The binder covers a largely helical surface of the target, the Copia protein from Popillia japonica, where oily patches built from leucine, methionine, cysteine and tryptophan are broken up by arginines, lysines and acidic residues. Both the structures and the effects on binding described here are computed from models; no experiment has tested them.

Target sequence: MEKTSTIGSSECLLCWQQEVLECTKINQTDPDENLKKNDKKCKSIIIACLSDSYLEYVKDKDTAYDMWKSLATQFERKSMTNQLYLRRKLLSTKLLDNESLENHFIKFDEIIRELKAVGANLEETDIVCHLLLTLPKSFDNICTALETMESSKLTLEYVKSKLLDQEVKRRMNVESKNEPSAAFGSH

Starting binder sequence: GLERHKRALALMLEGVRLRGAIRLLRRLLAAIEAKLAEIAAAEAADPDPPGAGFRRRFRAYLRHVYREYREDLREYRRQLARTEREYRAV

In silico complex, binder last:
């Protein structure tokens, strides 16, 4: 059946349509009159095919190539794509040198908010695990202490509170050990 | 006619969406692999560290989500292959 359409009218029409739509793939500089005619036809086909809500992305474009680039960008930015980007960003997030825990929490929380806004399903226990893995090895002892707690009590807010307490205590101990006789005591 | 043009354009745009998702999934899988390698290296350097139980739970979590995202990647590749076949048939 599919191979019995040897009249070629359907295949000829398909070839013509594919040749015209190839204008979306080639950025034409200094086109001749035939290329300008094909581009105008391709733009007309695109406009006729689009719902009204997408016309705003193409109405100001000079060529079918530019119209296509604008459309492709919008389709690539679908919310599913944003979730995958944000999940990768979450895994690569680290407490920076010289960064306060408070600023780090603000940065971390923004990623979590964005993930929830695009429909990500995040259990609080997994969010806590992500946060603790952003911290340097010097936090391992507090992380172990938090692990021994009953999970129903291990909220993100409680964990942040305990991490802040530990940072304050650590800073106080370092400052008291930075006496004038210490090798590295200046802050 | 117009119906064939609309179908061709829709399939072209679906292909863009699927290729974008596949690219991001591959990057996410690589990031999970890198995180698992970091945890393994830390445990090799200090075989009795504080927090070993926490890191074991997080490895289990990462392996679970890695398996889920690998299946998503396979499904998107199947969808892309279908979309490309349909486009050639238009």

The binder is a pair of long helices joined by a loop. In the starting model, its first helix runs past the target's Trp68, Leu84, Arg87 and Arg88 towards Lys94. Its second helix meets the target's Cys129, His130, Leu132 and Leu133, with Asp140 and Glu147 close by. Each trial below applies its substitutions to the working design, meaning the best-predicted binder so far.

Two first-helix arginines change together: Arg17, which lies against the target's Lys78, and Arg27, which only grazes the target's Arg88. How should the R17N+R27K variant be ranked against the working design in predicted binding?

Far below it, so the working design is unchanged. The model no longer gives a trustworthy placement of the binder, so no new contacts can be read. Asn17 is shorter and uncharged while Lys27 keeps its charge, but the modest contacts of the old residues do not explain so large a fall.

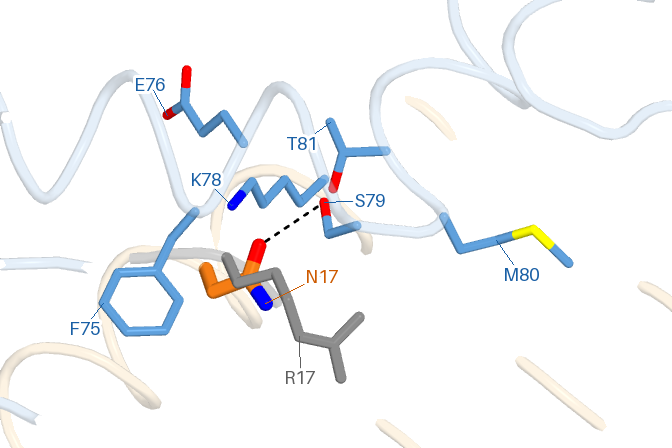
Close-up of R17N near the target's Phe75, Lys78 and Met80, with the old side chain in gray, the new one in orange and the target's residues in blue. Each close-up shows one of several predicted models, with close polar atoms joined by dashes; the discussion ignores those that don't recur across predictions.

Tyr76, on the second helix, makes only slight contact with the target's Met80. How does Y76A affect the predicted favourability of binding?

It goes down, and Tyr76 stays. Ala76 has no lasting contact with the target, and elsewhere the binder's Phe58 loses its contact with the target's His130. The likely reason is the loss of a large aromatic side chain, though so slight a contact explains little by itself.

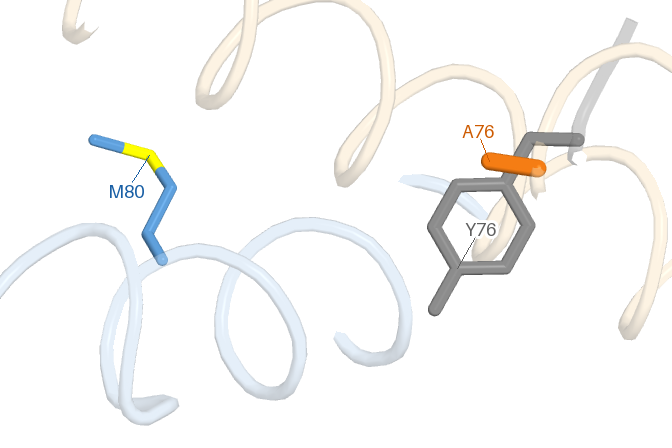
Close-up of Y76A beside the target's Met80.

On the first helix, His5 rests against the target's Ile45, and Arg27 still brushes Arg88. A colleague thinks the H5F+R27S variant binds the target more poorly than the working design. Is that the prediction?

Yes, your colleague is right, and by a wide margin; neither substitution is kept. Again the predicted complex is too uncertain to show what Phe5 or Ser27 touches. An oily ring might seem to suit Ile45, so the contacts do not account for the result, and the two changes cannot be told apart.

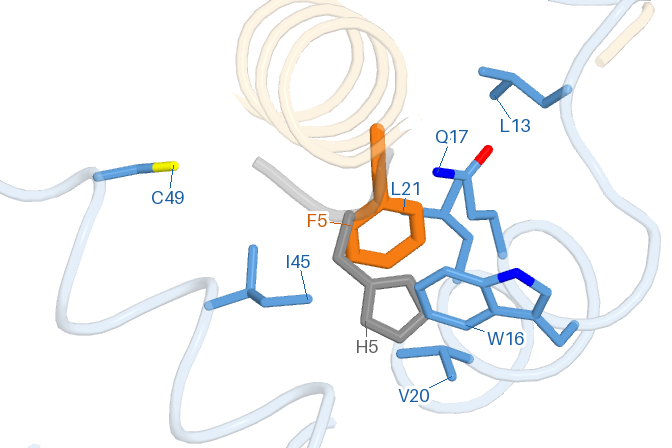
Close-up of H5F near the target's Trp16, Gln17, Ile45 and Cys49.

Four positions change next. Arg17 lies against the target's Lys78, and Glu38, also on the first helix, forms a salt bridge with the target's Lys94. Tyr87, late in the second helix, and Val90, in the tail, have no lasting contact. If the need is for a binder predicted to be at least as good as the working design, does R17K+E38D+Y87R+V90A clear the bar?

No, it falls far short, and the working design stands. The binder's placement is once more unreliable. Asp38 keeps the negative charge on a shorter side chain, which may serve Lys94 less well, but that is only one of four possible causes.

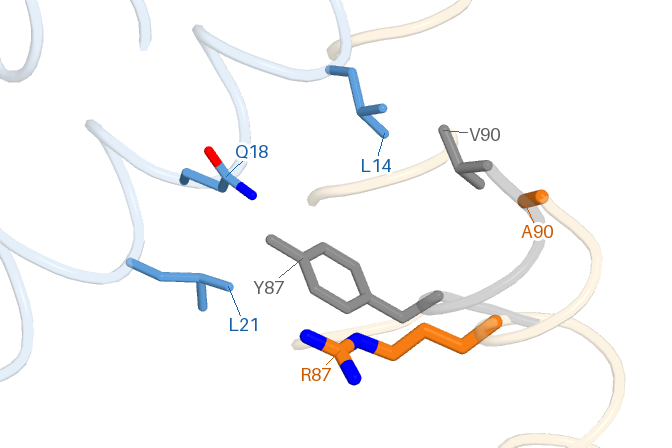
Close-up of Y87R and V90A near the target's Leu14, Gln18 and Leu21.

Met12 and Val16, on the first helix, both lie against the target's Trp68, and Val16 also meets Ala72. On the second helix, Phe58 sits among the target's Cys129, His130 and Leu133, while Arg57 has no lasting contact. In predicted binding, is M12Y+V16F+R57Y+F58N an improvement or a regression?

A regression, and a large one, so none of the four is carried forward. No dependable pose emerges for the variant. Asn58 puts a polar group where an oily ring had been, which probably suits that pocket poorly, but the trial does not isolate it.

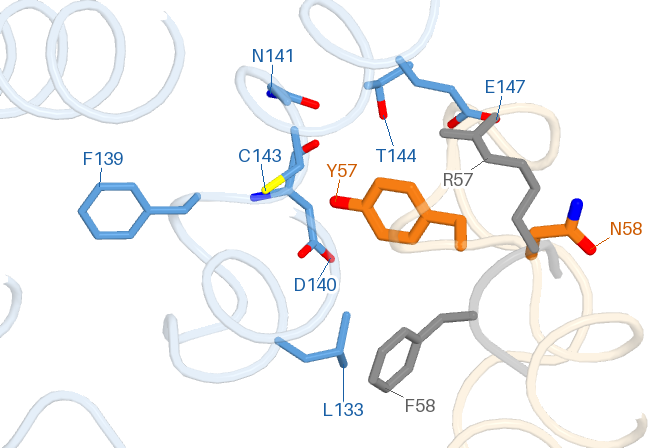
Close-up of F58N and R57Y, the variant laid onto the earlier design's pose, near the target's Leu133, Asp140, Cys143 and Glu147.

Leu24, in the middle of the first helix, lies against the target's Thr81 and Leu84. Does L24E weaken the predicted interaction?

No, the interaction is predicted to tighten, and Glu24 joins the working design. The new side chain still lies along Thr81 and Leu84, reaches Tyr85 and forms a salt bridge with the target's Arg88. The binder's Tyr61 loses its contact with His130. Since this is the only substitution, the gain belongs to it, most likely because a negative charge now faces a positive one.

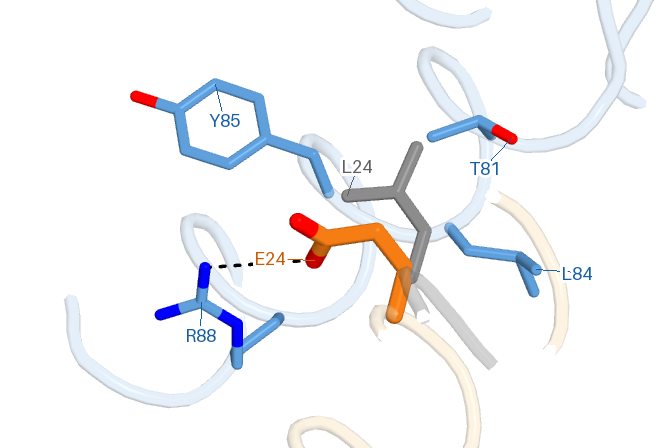
Close-up of L24E with the target's Thr81, Leu84, Tyr85 and Arg88.

Leu13, on the first helix, rests on the target's Trp68 and Phe75; Tyr61, on the second, rests on the target's Asp126. How should L13F+Y61D be ranked against the working design in predicted binding?

Far below it, and both residues revert. Phe13 keeps its neighbours and adds Leu71, whereas Asp61 is left without a lasting contact. The binder's Leu2 also loses Ala48. Placing Asp61 near Asp126 sets two negative charges close together, a plausible cause, though the pair was not separated here.

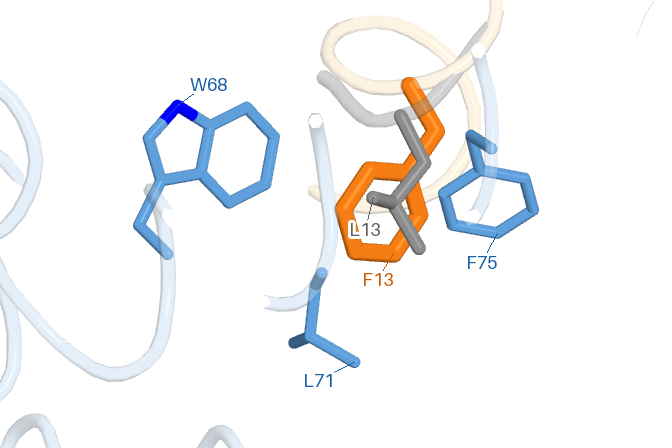
Close-up of L13F with the target's Trp68, Leu71 and Phe75.

Two second-helix phenylalanines are replaced at once: Phe54, against the target's Leu132 and Glu147, and Phe58, against Cys129, His130 and Leu133. How does F54M+F58L affect the predicted favourability of binding?

It goes up, and both substitutions are carried forward. Met54 reaches the target's Cys143 and Leu146 as well as Leu132 and Glu147, and its backbone hydrogen-bonds to Glu147. Leu58 trades His130 for Leu132. Nearby, the side chains of the binder's Lys35 and Arg57 gain hydrogen bonds to the backbone of Leu133 and Glu147. Slimmer oily side chains may fit this patch more closely, but the credit is shared.

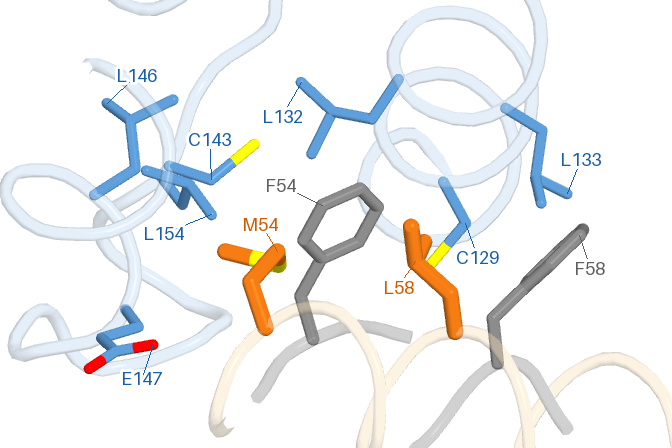
Close-up of F54M and F58L with the target's Cys129, Leu132, Leu133, Cys143 and Leu146.

Val16 lies against the target's Trp68 and Ala72, and Arg27 against Arg88 despite their like charges. Arg57's side chain hydrogen-bonds to the backbone of the target's Glu147 and Met149 and to Ser151, and Leu58 fills its oily pocket. A colleague expects V16W+R27F+R57A+L58I to bind more poorly than the working design. Do the predictions agree?

Yes, your colleague is right, and the working design is kept. Trp16 loses Trp68, Phe27 stays on Arg88, and Ile58 keeps every neighbour Leu58 had. Ala57 has no lasting contact, so the lost hydrogen bonds are a reasonable suspect, though not a proven one.

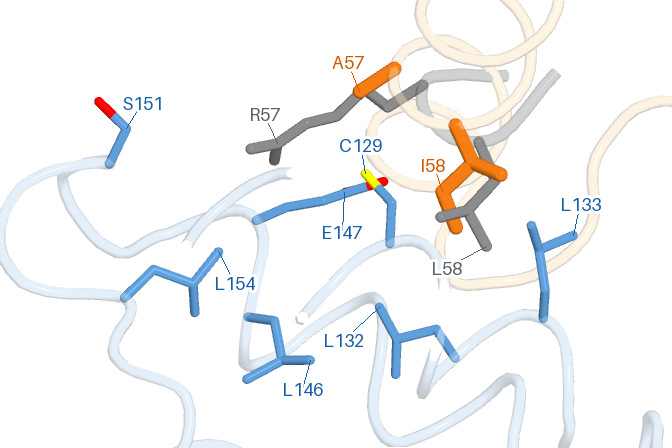
Close-up of L58I and R57A with the target's Cys129, Leu132, Leu133, Glu147 and Ser151.

Arg4 just reaches the target's Gln17, Leu13 lies on Trp68, Leu71 and Phe75, Ile32 on Leu91, and Ala52, at the start of the second helix, skims Glu147. Is R4L+L13I+I32W+A52Y predicted to be at least as good as the working design?

No, it falls short and is set aside. Ile13 loses Leu71, Trp32 adds His130, and positions 4 and 52 change little. Elsewhere the loop's Pro50 loses Asp140, and Gly51 loses its backbone hydrogen bond to Thr144. Bulkier side chains may disturb the fit, but nothing here singles one out.

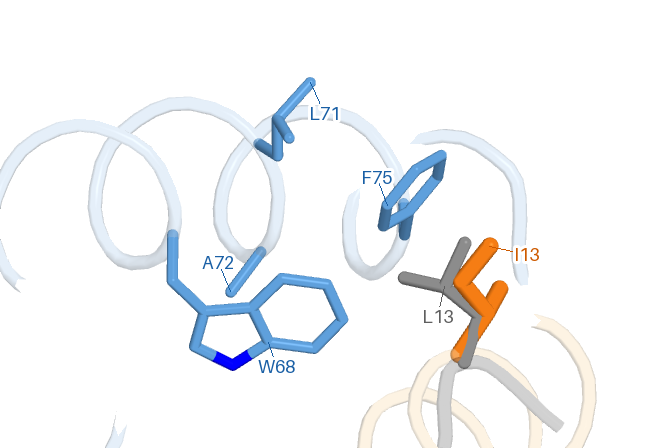
Close-up of L13I with the target's Trp68, Leu71, Ala72 and Phe75.

His5 touches the target's Trp16 and Ile45, Leu13 its usual oily trio, Ala31 both Arg88 and Leu91, and Tyr87 just meets Gln18. Is H5N+L13F+A31S+Y87H an improvement or a regression in predicted binding?

Neither; it performs about on par, so the working design does not change. Asn5 keeps Ile45 but not Trp16, Phe13 adds Ala72, Ser31 gives up Leu91, and His87 shifts to a faint contact with Leu21. Small gains and losses may cancel.

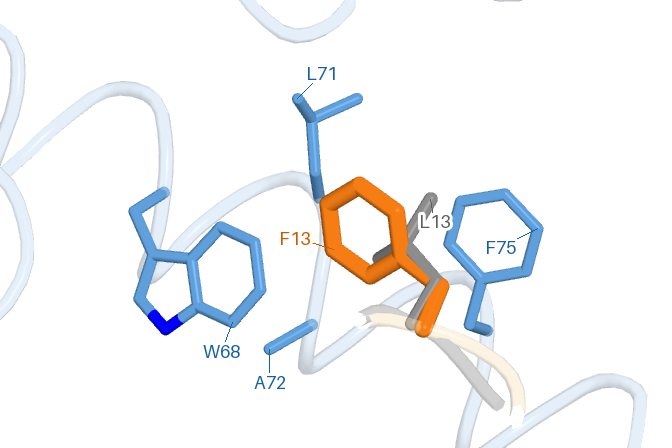
Close-up of L13F with the target's Trp68, Leu71, Ala72 and Phe75.

Arg4 again skims Gln17, and Leu13 holds its oily trio. Ala42, near the end of the first helix, touches nothing steadily, and Arg55, on the second, forms a salt bridge with the target's Asp140. Does R4E+L13N+A42Y+R55Q weaken the predicted interaction?

No, it is essentially unaffected, and the working design remains in place. The binder shifts on the target: Glu4 and Asn13 have no lasting contact, and Gln55 only skims Asp140. Tyr42, however, now lies against Lys137 and Asp140 and hydrogen-bonds to Asp140. That new polar contact may offset the lost ones.

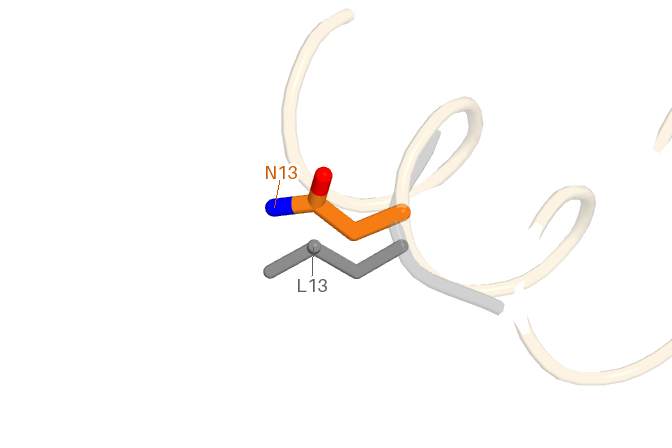
Close-up of L13N, the old binder laid onto the new pose, with no target residue close enough to be drawn.

Tyr69, on the second helix, lies against the target's Arg87 and hydrogen-bonds to it. How should Y69W be ranked against the working design in predicted binding?

About level, so Tyr69 stays for now. Trp69 keeps Arg87 and adds Leu91 but loses the hydrogen bond. A larger aromatic surface probably makes up for the missing polar contact.

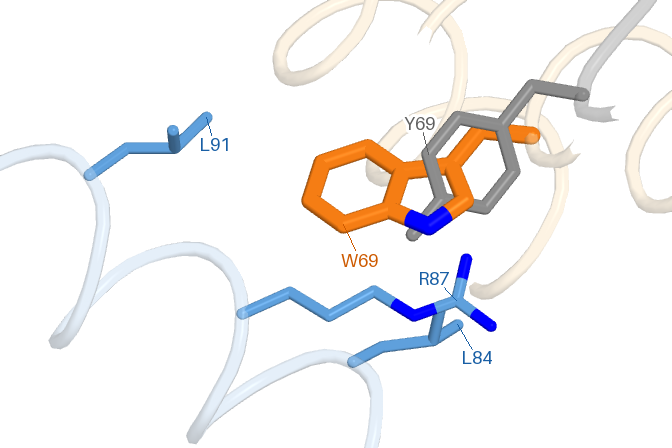
Close-up of Y69W with the target's Leu84, Arg87 and Leu91.

Ala21, on the first helix, hydrogen-bonds through its backbone to the target's Thr81; Glu43, farther along, has no lasting contact. How does A21I+E43D affect the predicted favourability of binding?

It is about unaffected, and neither substitution is adopted. Ile21 lies against Ser79 and Met80 but loses the bond to Thr81, and Asp43 stays out of contact. The added oily contact may balance the lost bond.

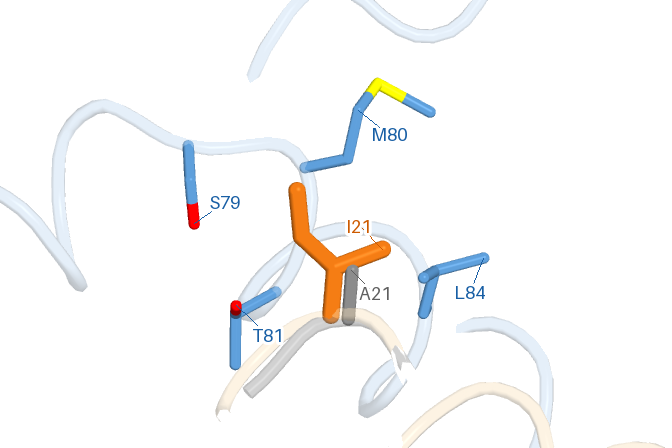
Close-up of A21I with the target's Ser79, Met80, Thr81 and Leu84.

Now Ala21 changes alone. A colleague thinks A21I binds more poorly than the working design. Do the predictions support that?

No, predicted binding is comparable, and Ala21 is retained. Ile21 again meets Ser79 and Met80, this time keeping the backbone bond to Thr81, while the binder's Tyr69 loses its contact with Arg87. The extra bulk seems tolerated rather than rewarded.

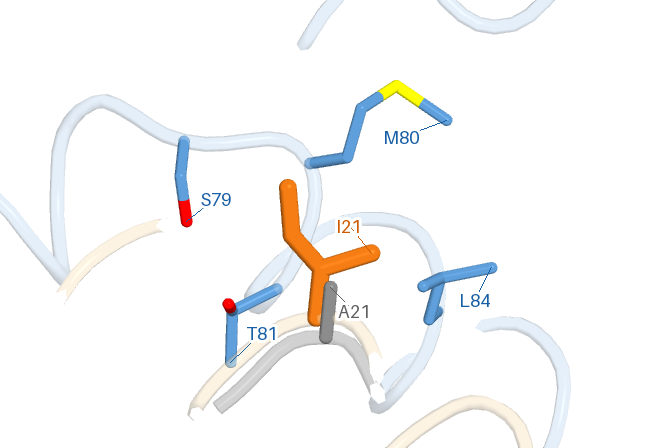
Close-up of A21I as a single substitution, with the target's Ser79, Met80, Thr81 and Leu84.

Glu24 holds its salt bridge with the target's Arg88, Ile32 lies on Leu91, Arg57 keeps its hydrogen bonds around Glu147, Met149 and Ser151, and Leu62, on the second helix, rests on Leu133. Does E24K+I32V+R57H+L62A clear the bar of matching the working design in predicted binding?

No, it falls short, and all four residues revert. Lys24 still touches Thr81 and Leu84 but loses the salt bridge, Val32 hardly reaches Leu91, His57 only skims Cys129, and Ala62 touches nothing steadily. A positive charge facing Arg88 is a likely contributor among several.

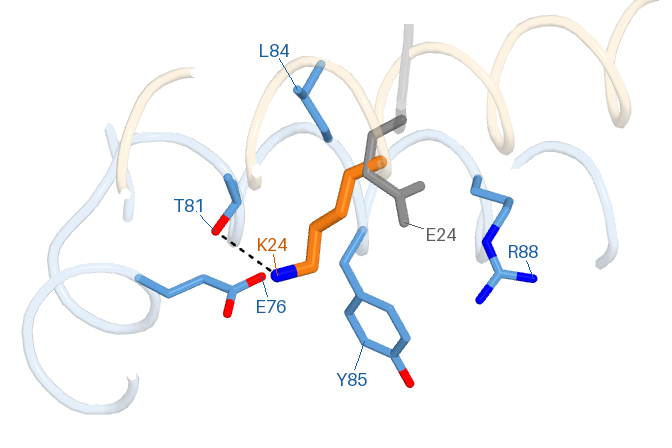
Close-up of E24K with the target's Thr81, Leu84, Tyr85 and Arg88.

Ala8, early in the first helix, just reaches the target's Leu21. Leu13 lies on Trp68, Leu71 and Phe75, Ala21 bonds to Thr81 through its backbone, and Tyr69 holds Arg87. Is A8K+L13Y+A21I+Y69W an improvement or a regression in predicted binding?

An improvement, and all four substitutions enter the working design. Tyr13 keeps only Trp68, Ile21 meets Met80, Trp69 lies on Leu84 and Arg87, and Lys8 has no lasting contact. The binder's Leu9, Met12 and Val16 all lose Trp68, so the contacts do not explain the gain. A21I and Y69W each came out level alone, so the benefit lies with A8K, L13Y or the combination.

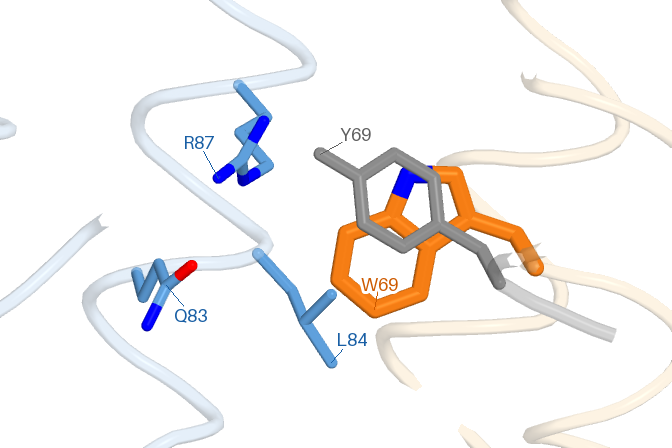
Close-up of Y69W with the target's Gln83, Leu84 and Arg87.

This last variant is the overall best, predicted to bind far better than the starting design.

Final binder sequence: GLERHKRKLALMYEGVRLRGIIRELRRLLAAIEAKLAEIAAAEAADPDPPGAGMRRRLRAYLRHVYREWREDLREYRRQLARTEREYRAV

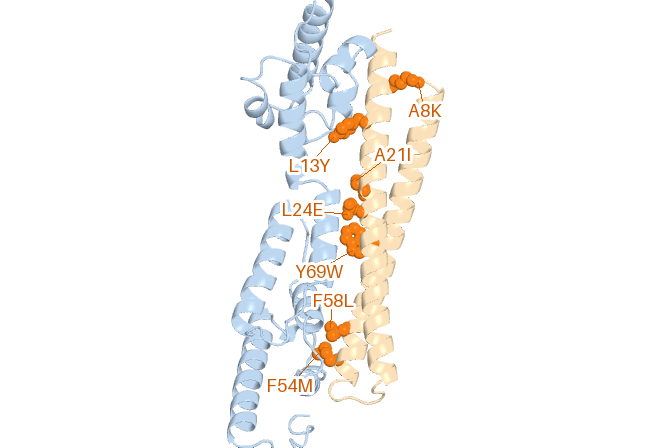
The whole final complex, with the target in pale blue, the binder in pale orange and the side chains that differ from the start as orange spheres.

What, then, does this target want from a binder? On the first helix, the predictions favor a negative charge at position 24 facing the target's Arg88; it is the clearest lesson, because L24E acts alone, and a lysine there appears in a weaker variant. Glu38, opposite Lys94, is worth keeping. Position 13, near Trp68, tolerates varied side chains, and position 21 accepts isoleucine without clear benefit by itself.

On the second helix, the predictions favor flexible or branched oily side chains at 54 and 58, where methionine and leucine arrive together, against Cys129, Leu132, Leu133 and Leu146. Arg57 deserves protection for its hydrogen bonds near Glu147 and Ser151: every variant that replaces it is predicted to be weaker, though always with other changes. Position 69 suits an aromatic ring over Arg87, and Tyr76 is better left alone.

What to avoid, with less certainty because the changes came in groups, is an acid at 61 near Asp126, a polar side chain at 58, and replacement of Arg17 or Arg27, whose contacts do not reveal why they matter.